# Shaping a minibinder against a Methylobacterium Hpt domain

The target is an Hpt domain-containing protein from Methylobacterium, and the sequence used here may represent just one domain of it.

Target sequence: MADWPKDLDRTTHDQVTNLLGAMHARPLLLMLRGLAADLAGNTDGSLVGPDGLASIHRLKSEAGLMGFARLSAACGAFDDVHAGHGPAGSAIPELRSAIASALLIMDDLTGPADLGQASR

The site is almost entirely helical and mixes leucines and methionines with polar and charged side chains. An 87-residue minibinder meets it through the binder's first and third helices.

Starting design: SVEEIIDELEAFAEFLERFLDMQGPSPEAQELKRRLRELYREFKEELEEEEEEEEDGEEAEERRYERRQRIRREFLRKVKDFFERNQ

Predicted starting complex, target first:
Amino acid sequence: MADWPKDLDRTTHDQVTNLLGAMHARPLLLMLRGLAADLAGNTDGSLVGPDGLASIHRLKSEAGLMGFARLSAACGAFDDVHAGHGPAGSAIPELRSAIASALLIMDDLTGPADLGQASR
Amino acid sequence: SVEEIIDELEAFAEFLERFLDMQGPSPEAQELKRRLRELYREFKEELEEEEEEEEDGEEAEERRYERRQRIRREFLRKVKDFFERNQ
């Protein structure tokens, strides 16, 4: 259970990092982290607005590309609830939990807490 | 499905374009964005041609997964080549 693929699909993630190399994969992870962290700071009302929905849709795809399967699934579930006109609030707790877990993993993969200022 | 793969590559290309935008405007970044869009178009056209003869069955699902992984590897390898040539 320690390598539970819900949070990170190691095969997908390693494929991306090996093919792009650490020099390019690290900035992409930092950019993805920035998107996830920005969404974590949004209010519930902001998440269901057009900008929030667009960001969540983008996060769904980009997290999946980088191997963050749980986060991608949580974004997809949020999209599904909104598209079905269900109560979007029902999907927000898992989305926030998946974001928090993904941010911890991204921190582990890219190093210490100075991720957003590493090259700027 | 093939449509999902195409959407995934489009998202990847957009992700990489945003990465290039965050590095600031430069002739090198604009050239890489152009090459990324061309690469995406090439893969999309090949995938849409193959989609016209989609097969059904349990083996077809496994083959779609393997094709998706192969396409991802080819796309990412070409992206890496672009980045390395401009380093």

Nothing here rests on a binding experiment, since every structure and every outcome is a prediction. Each trial makes one substitution in the baseline, meaning the best design up to that point, and is judged against it.

## 1. What does F19->Y do on the binder's first helix?

F19->Y is favored by the calculation and enters the baseline. The phenylalanine rests against target P27, L28 and M31. Tyrosine keeps that packing, and also touches target H24 and forms a hydrogen bond with it. The added hydroxyl seems to suit a spot where a nonpolar patch meets a polar side chain. On the third helix, binder Q69 and R72 also gain hydrogen bonds around target T12 and Q15.

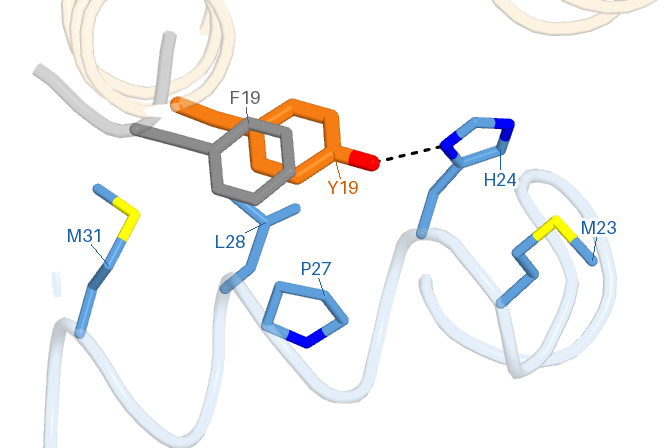
F19->Y is shown beside target H24, P27, L28 and M31, with the old side chain in gray, the new one in orange and target residues in blue. Dashes in these pictures mark polar contacts in a single prediction; some don't hold up in repeat predictions, and the text doesn't count them.

## 2. How does R64->F fare on the third helix?

R64->F is predicted to be beneficial, so it is carried forward with Y19. Neither arginine nor phenylalanine makes steady contact with the target here. Elsewhere, binder E8 loses its packing on target L65, and binder Q69 loses a hydrogen bond to target Q15. These contacts do not explain the gain, which might arise within the binder itself.

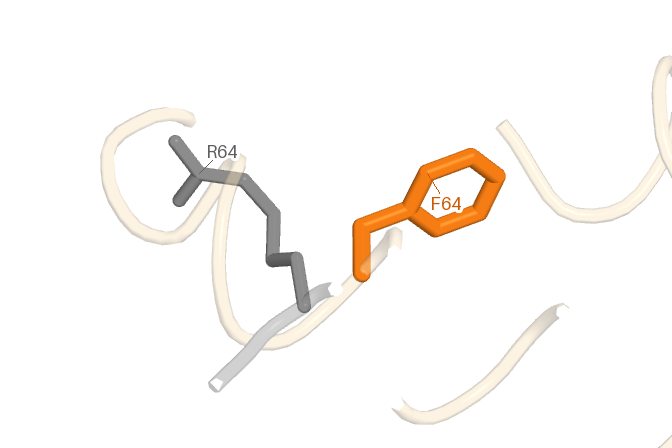
This view of R64->F has no target residue near enough to be drawn.

## 3. What follows from F15->M in the first helix?

The calculation disfavors F15->M. The phenylalanine ring spans target L28, M31, E62 and M66, whereas methionine retains only L28 and E62. Binder Y19 also stops packing against target H24. Methionine is hydrophobic too, but its slender chain probably covers this patch less well than a broad ring.

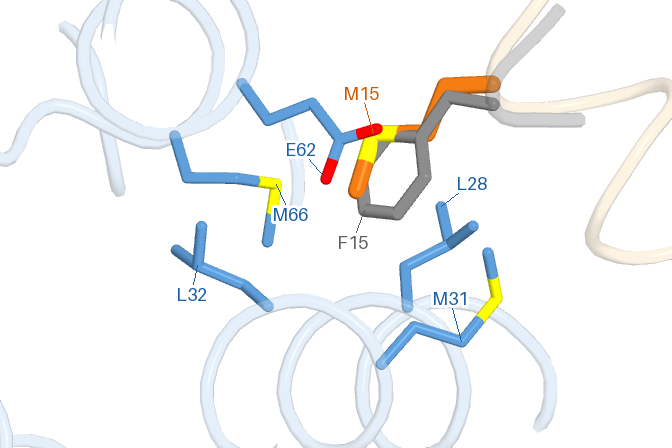
F15->M appears among target L28, M31, L32, E62 and M66.

## 4. What about F83->L, near the binder's C-terminus?

F83->L is predicted to be deleterious. Both side chains lie against target H24, while nearby binder K80 shifts from target L19 to L20. With the partner unchanged, the difference may lie in the quality of the packing, as leucine offers the histidine a smaller surface with no flat face.

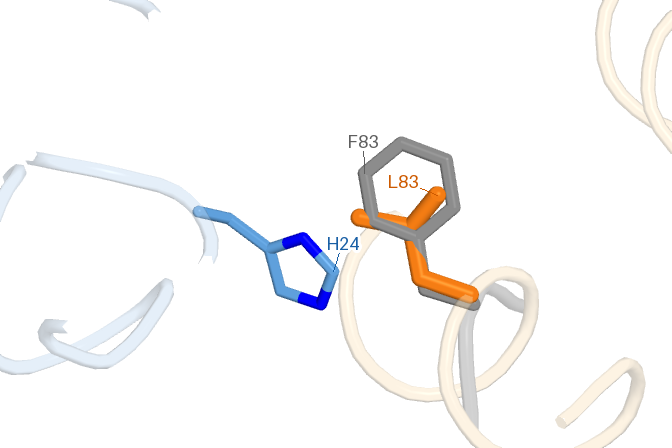
F83->L is drawn next to target H24.

## 5. How does the first helix respond to Y19->R?

Y19->R is disfavored, and tyrosine stays. Arginine preserves the hydrogen bond to target H24 and the packing on H24, P27, L28 and M31. Binder E8 and K80 even gain contacts, with target L65 and L20 respectively. The contacts alone do not account for the result, but a flexible, charged chain is plausibly less suited than a ring to this mostly nonpolar surface.

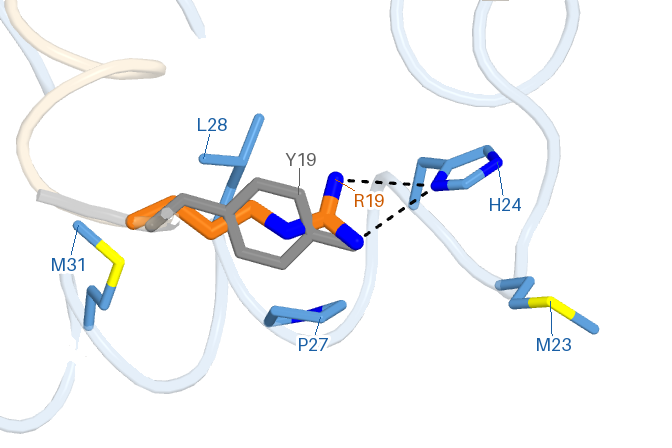
Target H24, P27, L28 and M31 surround the Y19->R substitution.

## 6. What is the effect of R73->L on the third helix?

The predicted effect of R73->L is deleterious. Arginine packs against target L19, which the shorter leucine only grazes. Binder L76 also loses target L20, although binder F83 picks it up. Arginine has a long hydrocarbon stem beneath its charge, and that reach may count for more here than leucine's hydrophobicity.

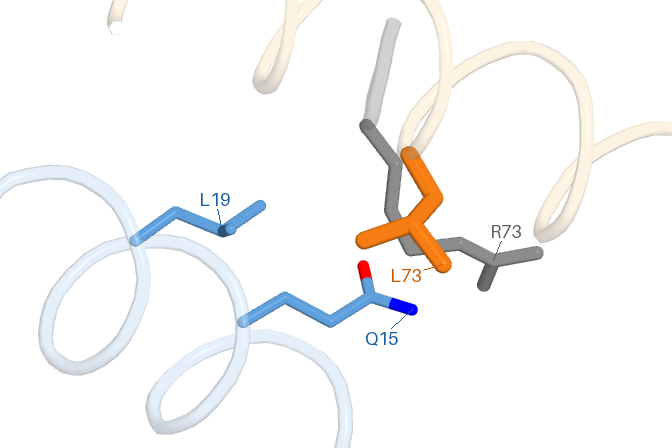
R73->L is seen with target Q15 and L19.

## 7. What happens with Y65->F, early in the third helix?

Y65->F is disfavored by the calculation. The tyrosine lightly brushes target D9 and T12, while phenylalanine has no lasting contact. Binder R72 loses its hydrogen bond to the backbone of target L65, though binder E8 regains packing on that leucine. Since only a hydroxyl is removed, that group appears useful at this polar edge of the site.

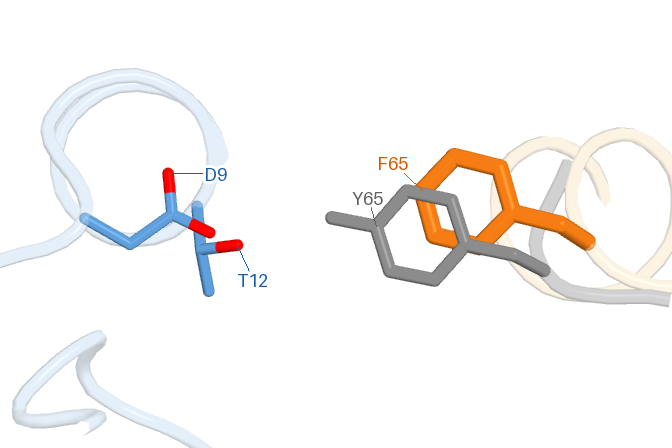
The close-up shows Y65->F with target D9 and T12.

## 8. Where does L16->S, in the first helix, leave the design?

L16->S is predicted to be strongly deleterious. Leucine sits against target L28, and the small, polar serine makes no steady contact. Binder Y19 loses its packing on target H24, binder L76 loses target V16, and binder R72 loses its bond to the backbone of target L65. New contacts with target L65 and L20 do not compensate. The spread of changes suggests that this leucine supports the fit of both binder helices.

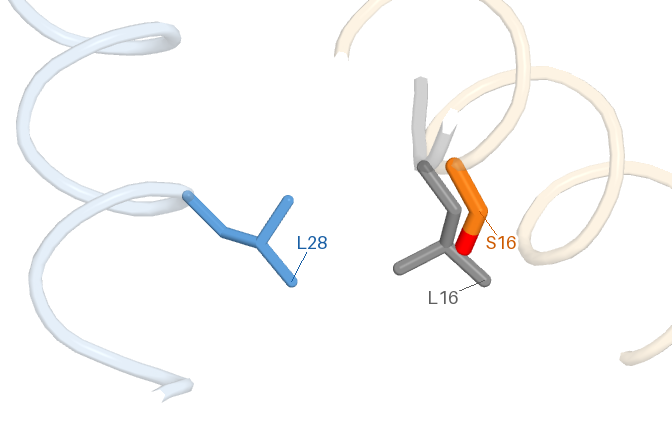
L16->S is pictured beside target L28.

## 9. And F12->R, one helical turn earlier?

The calculation strongly disfavors F12->R. Phenylalanine packs against target L65, but with arginine the binder cannot be placed on the target with confidence, so no new contacts can be trusted. A likely reason is the cost of putting a charge where a nonpolar ring covers a leucine.

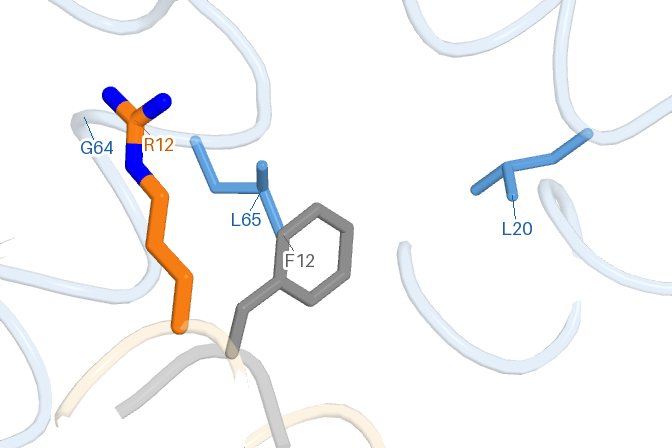
F12->R is displayed with target L20, G64 and L65.

## 10. What does Y19->F do in the present baseline?

Y19->F is strongly disfavored. This reverses the first substitution, now with binder F64 present. The ring still packs on target P27, L28 and M31, but both the hydrogen bond and the packing with target H24 disappear. Arginine keeps that bond and costs less, so the variants together suggest that reaching H24 matters most here, and that doing so from an aromatic ring is better still.

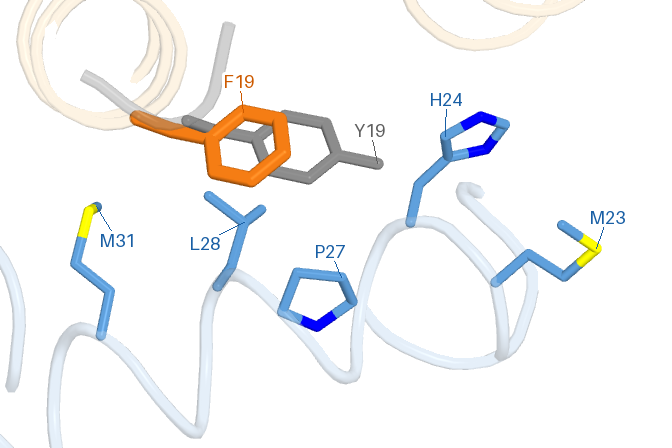
Y19->F is shown against target H24, P27, L28 and M31.

## 11. How is F15->I received in the first helix?

F15->I is predicted to be strongly deleterious. Like methionine, isoleucine holds on to target L28 and E62 while giving up M31 and M66. The shared losses do not explain why it fares worse than methionine. Its shorter shape, branched close to the backbone, may leave it less able to adapt to the space the ring vacates.

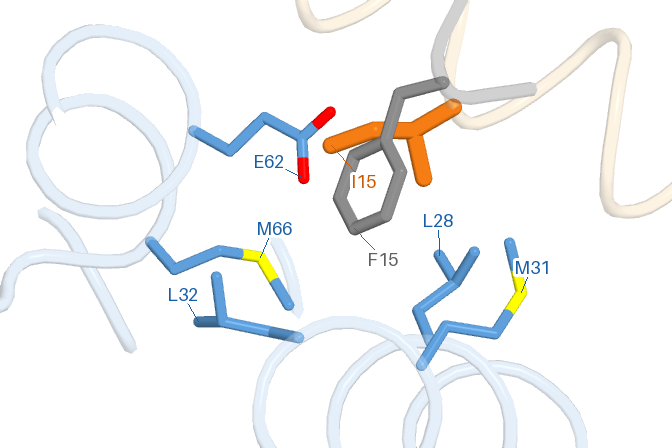
Target L28, M31, L32, E62 and M66 frame F15->I.

## 12. What comes of Y65->H on the third helix?

Y65->H is disfavored by the calculation. Histidine loses the tyrosine's faint contact with target D9 and T12, and binder Y19 no longer packs on target H24. Phenylalanine supplies a ring without polarity, and histidine supplies polarity with less reach. Their results suggest that the position prefers a polar group held well out from the helix.

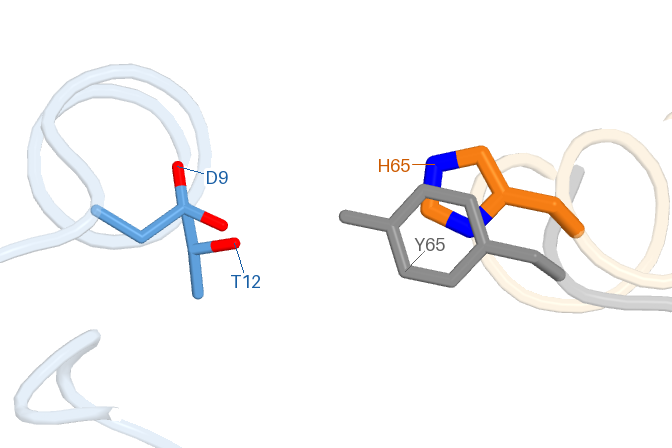
Y65->H is drawn near target D9 and T12.

## 13. What about E8->L, near the binder's N-terminus?

The prediction for E8->L is deleterious. Glutamate scarcely reaches target L65 in the baseline, whereas leucine packs against it, so the contacts do not explain the outcome. Perhaps the position is exposed enough to prefer a charged residue. An extra hydrophobic contact does not by itself make a better design.

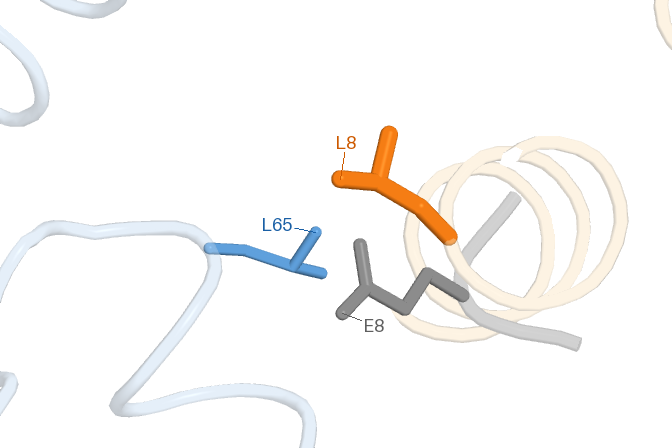
E8->L appears alongside target L65.

## 14. How does L76->F play out on the third helix?

L76->F is strongly disfavored. Leucine nestles against target V16, L19 and L20. Phenylalanine keeps V16 and L19 but loses L20, and binder R73 comes away from target L19. A larger side chain thus covers less of the target, probably because the rigid ring fits poorly among these aliphatic residues and disturbs its neighbor.

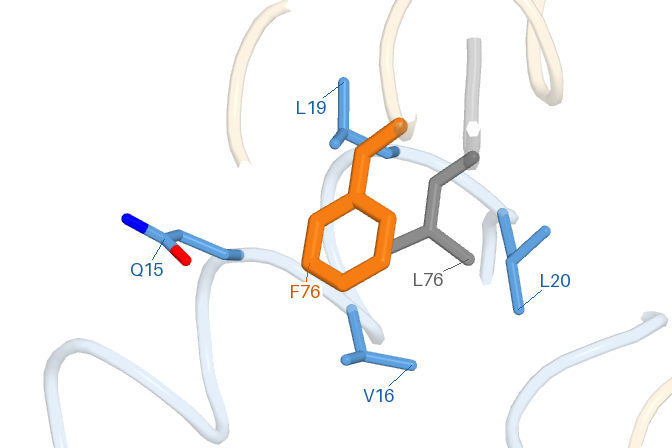
L76->F is seen facing target Q15, V16, L19 and L20.

## 15. What does F15->W bring to the first helix?

F15->W is predicted to be deleterious. Tryptophan retains all of the phenylalanine's partners and adds target L32 and L65, while binder F83 gains target L20. The broader contact gives no reason for the setback, although the bulkier ring may crowd the site. Taken with methionine and isoleucine, the result points to a space that phenylalanine matches in both size and shape.

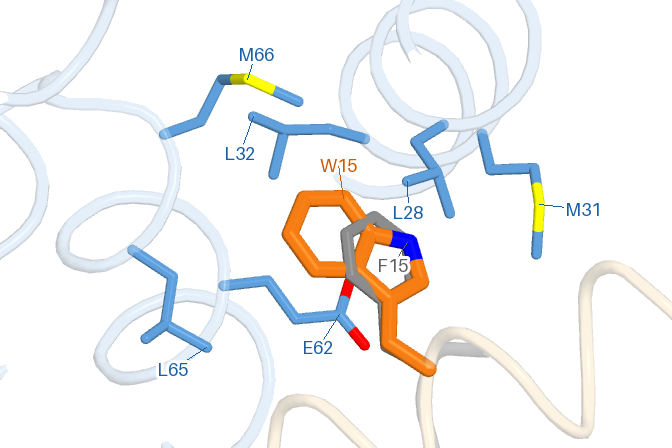
F15->W is pictured among target L28, M31, L32, E62, L65 and M66.

## 16. What is the outcome of F83->H, late in the third helix?

The calculation strongly disfavors F83->H. Histidine still packs against target H24, and binder E8 gains contact with target L65, so the contacts leave the large penalty unexplained. Nonpolar leucine costs less at this position than the polar ring does. One inference is that hydrophobicity comes first here, with phenylalanine's broad face adding to it.

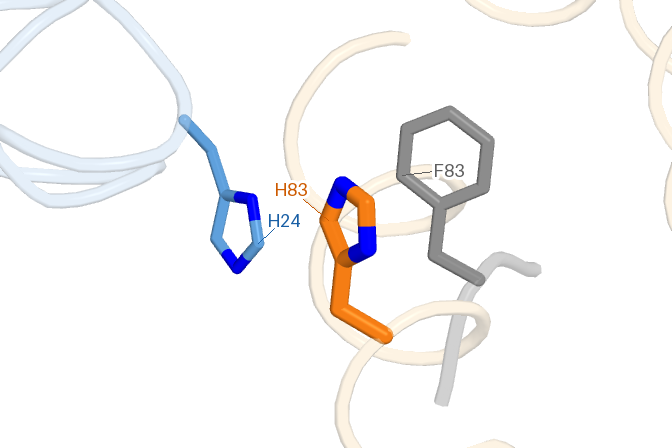
F83->H is shown with target H24, the old binder being overlaid on the new pose.

## 17. How does A11->D fare in the first helix?

A11->D is predicted to be beneficial and joins Y19 and F64 in the baseline. Alanine makes only glancing contact with target S61. Aspartate packs against that serine and forms a hydrogen bond with it. A short carboxylate side chain is a natural acceptor for a serine hydroxyl, and it probably helps by giving this polar target residue a partner.

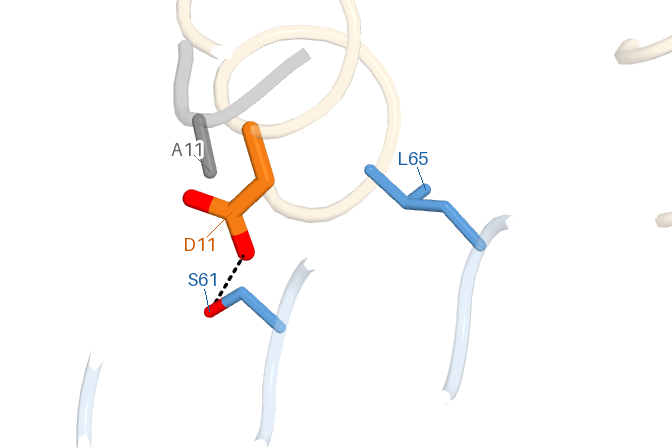
A11->D is drawn with target S61 and L65.

## 18. What does Q69->R do on the third helix?

Q69->R is strongly disfavored by the calculation. Glutamine forms a hydrogen bond to target T12, and its backbone bonds to target Q15. Arginine keeps only the backbone bond. Binder R72 loses its bond to the backbone of T12, and binder Y65 loses one that it makes to target D9 in this baseline. Binder F12 gains target V16, but the longer, charged side chain appears to upset a connected set of polar interactions.

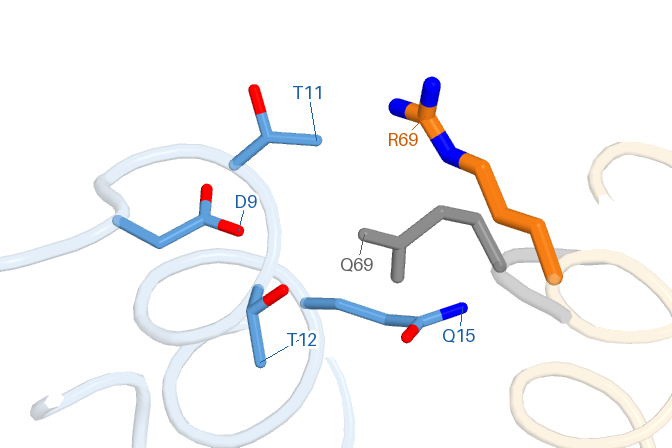
Q69->R is displayed beside target D9, T11, T12 and Q15.

## The resulting design

The best design overall carries A11->D + F19->Y + R64->F. The calculation strongly favors it over the starting design, and its interface is predicted with confidence.

Final design: SVEEIIDELEDFAEFLERYLDMQGPSPEAQELKRRLRELYREFKEELEEEEEEEEDGEEAEERFYERRQRIRREFLRKVKDFFERNQ

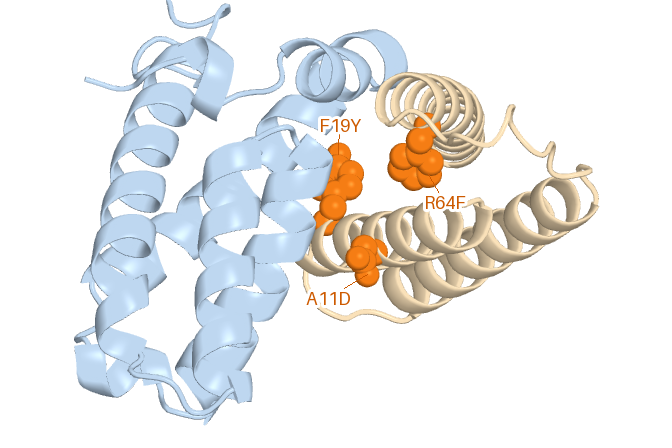
The whole final complex is shown with the target in pale blue, the binder in pale orange and the side chains that differ from the start as orange spheres.

## What this target wants from a binder

On the binder's first helix, the predictions favor a nonpolar center: F12 against target L65, L16 against target L28, and F15 across target L28, M31, E62, L65 and M66. Beside it they favor Y19, which combines ring packing with a hydrogen bond to target H24, and D11, which bonds to target S61.

On the third helix, they favor L76 against target V16, L19 and L20, the long R73 reaching target L19, and F83 against target H24. The polar end of the site is served by Y65 bonding to target D9, with Q69 and R72 engaging target T12 and Q15. Phenylalanine is also preferred to arginine at binder position 64, for reasons the interface does not reveal.

The predictions argue against arginine at binder positions 12 and 69, polar replacements at 16 and 83, extra bulk at 15 and 76, smaller aliphatic side chains at 15, 73 and 83, leucine at 8, and removal of either tyrosine hydroxyl. Overall, they favor side chains that fit the nonpolar surface closely, with well-placed hydrogen bonds around its edge.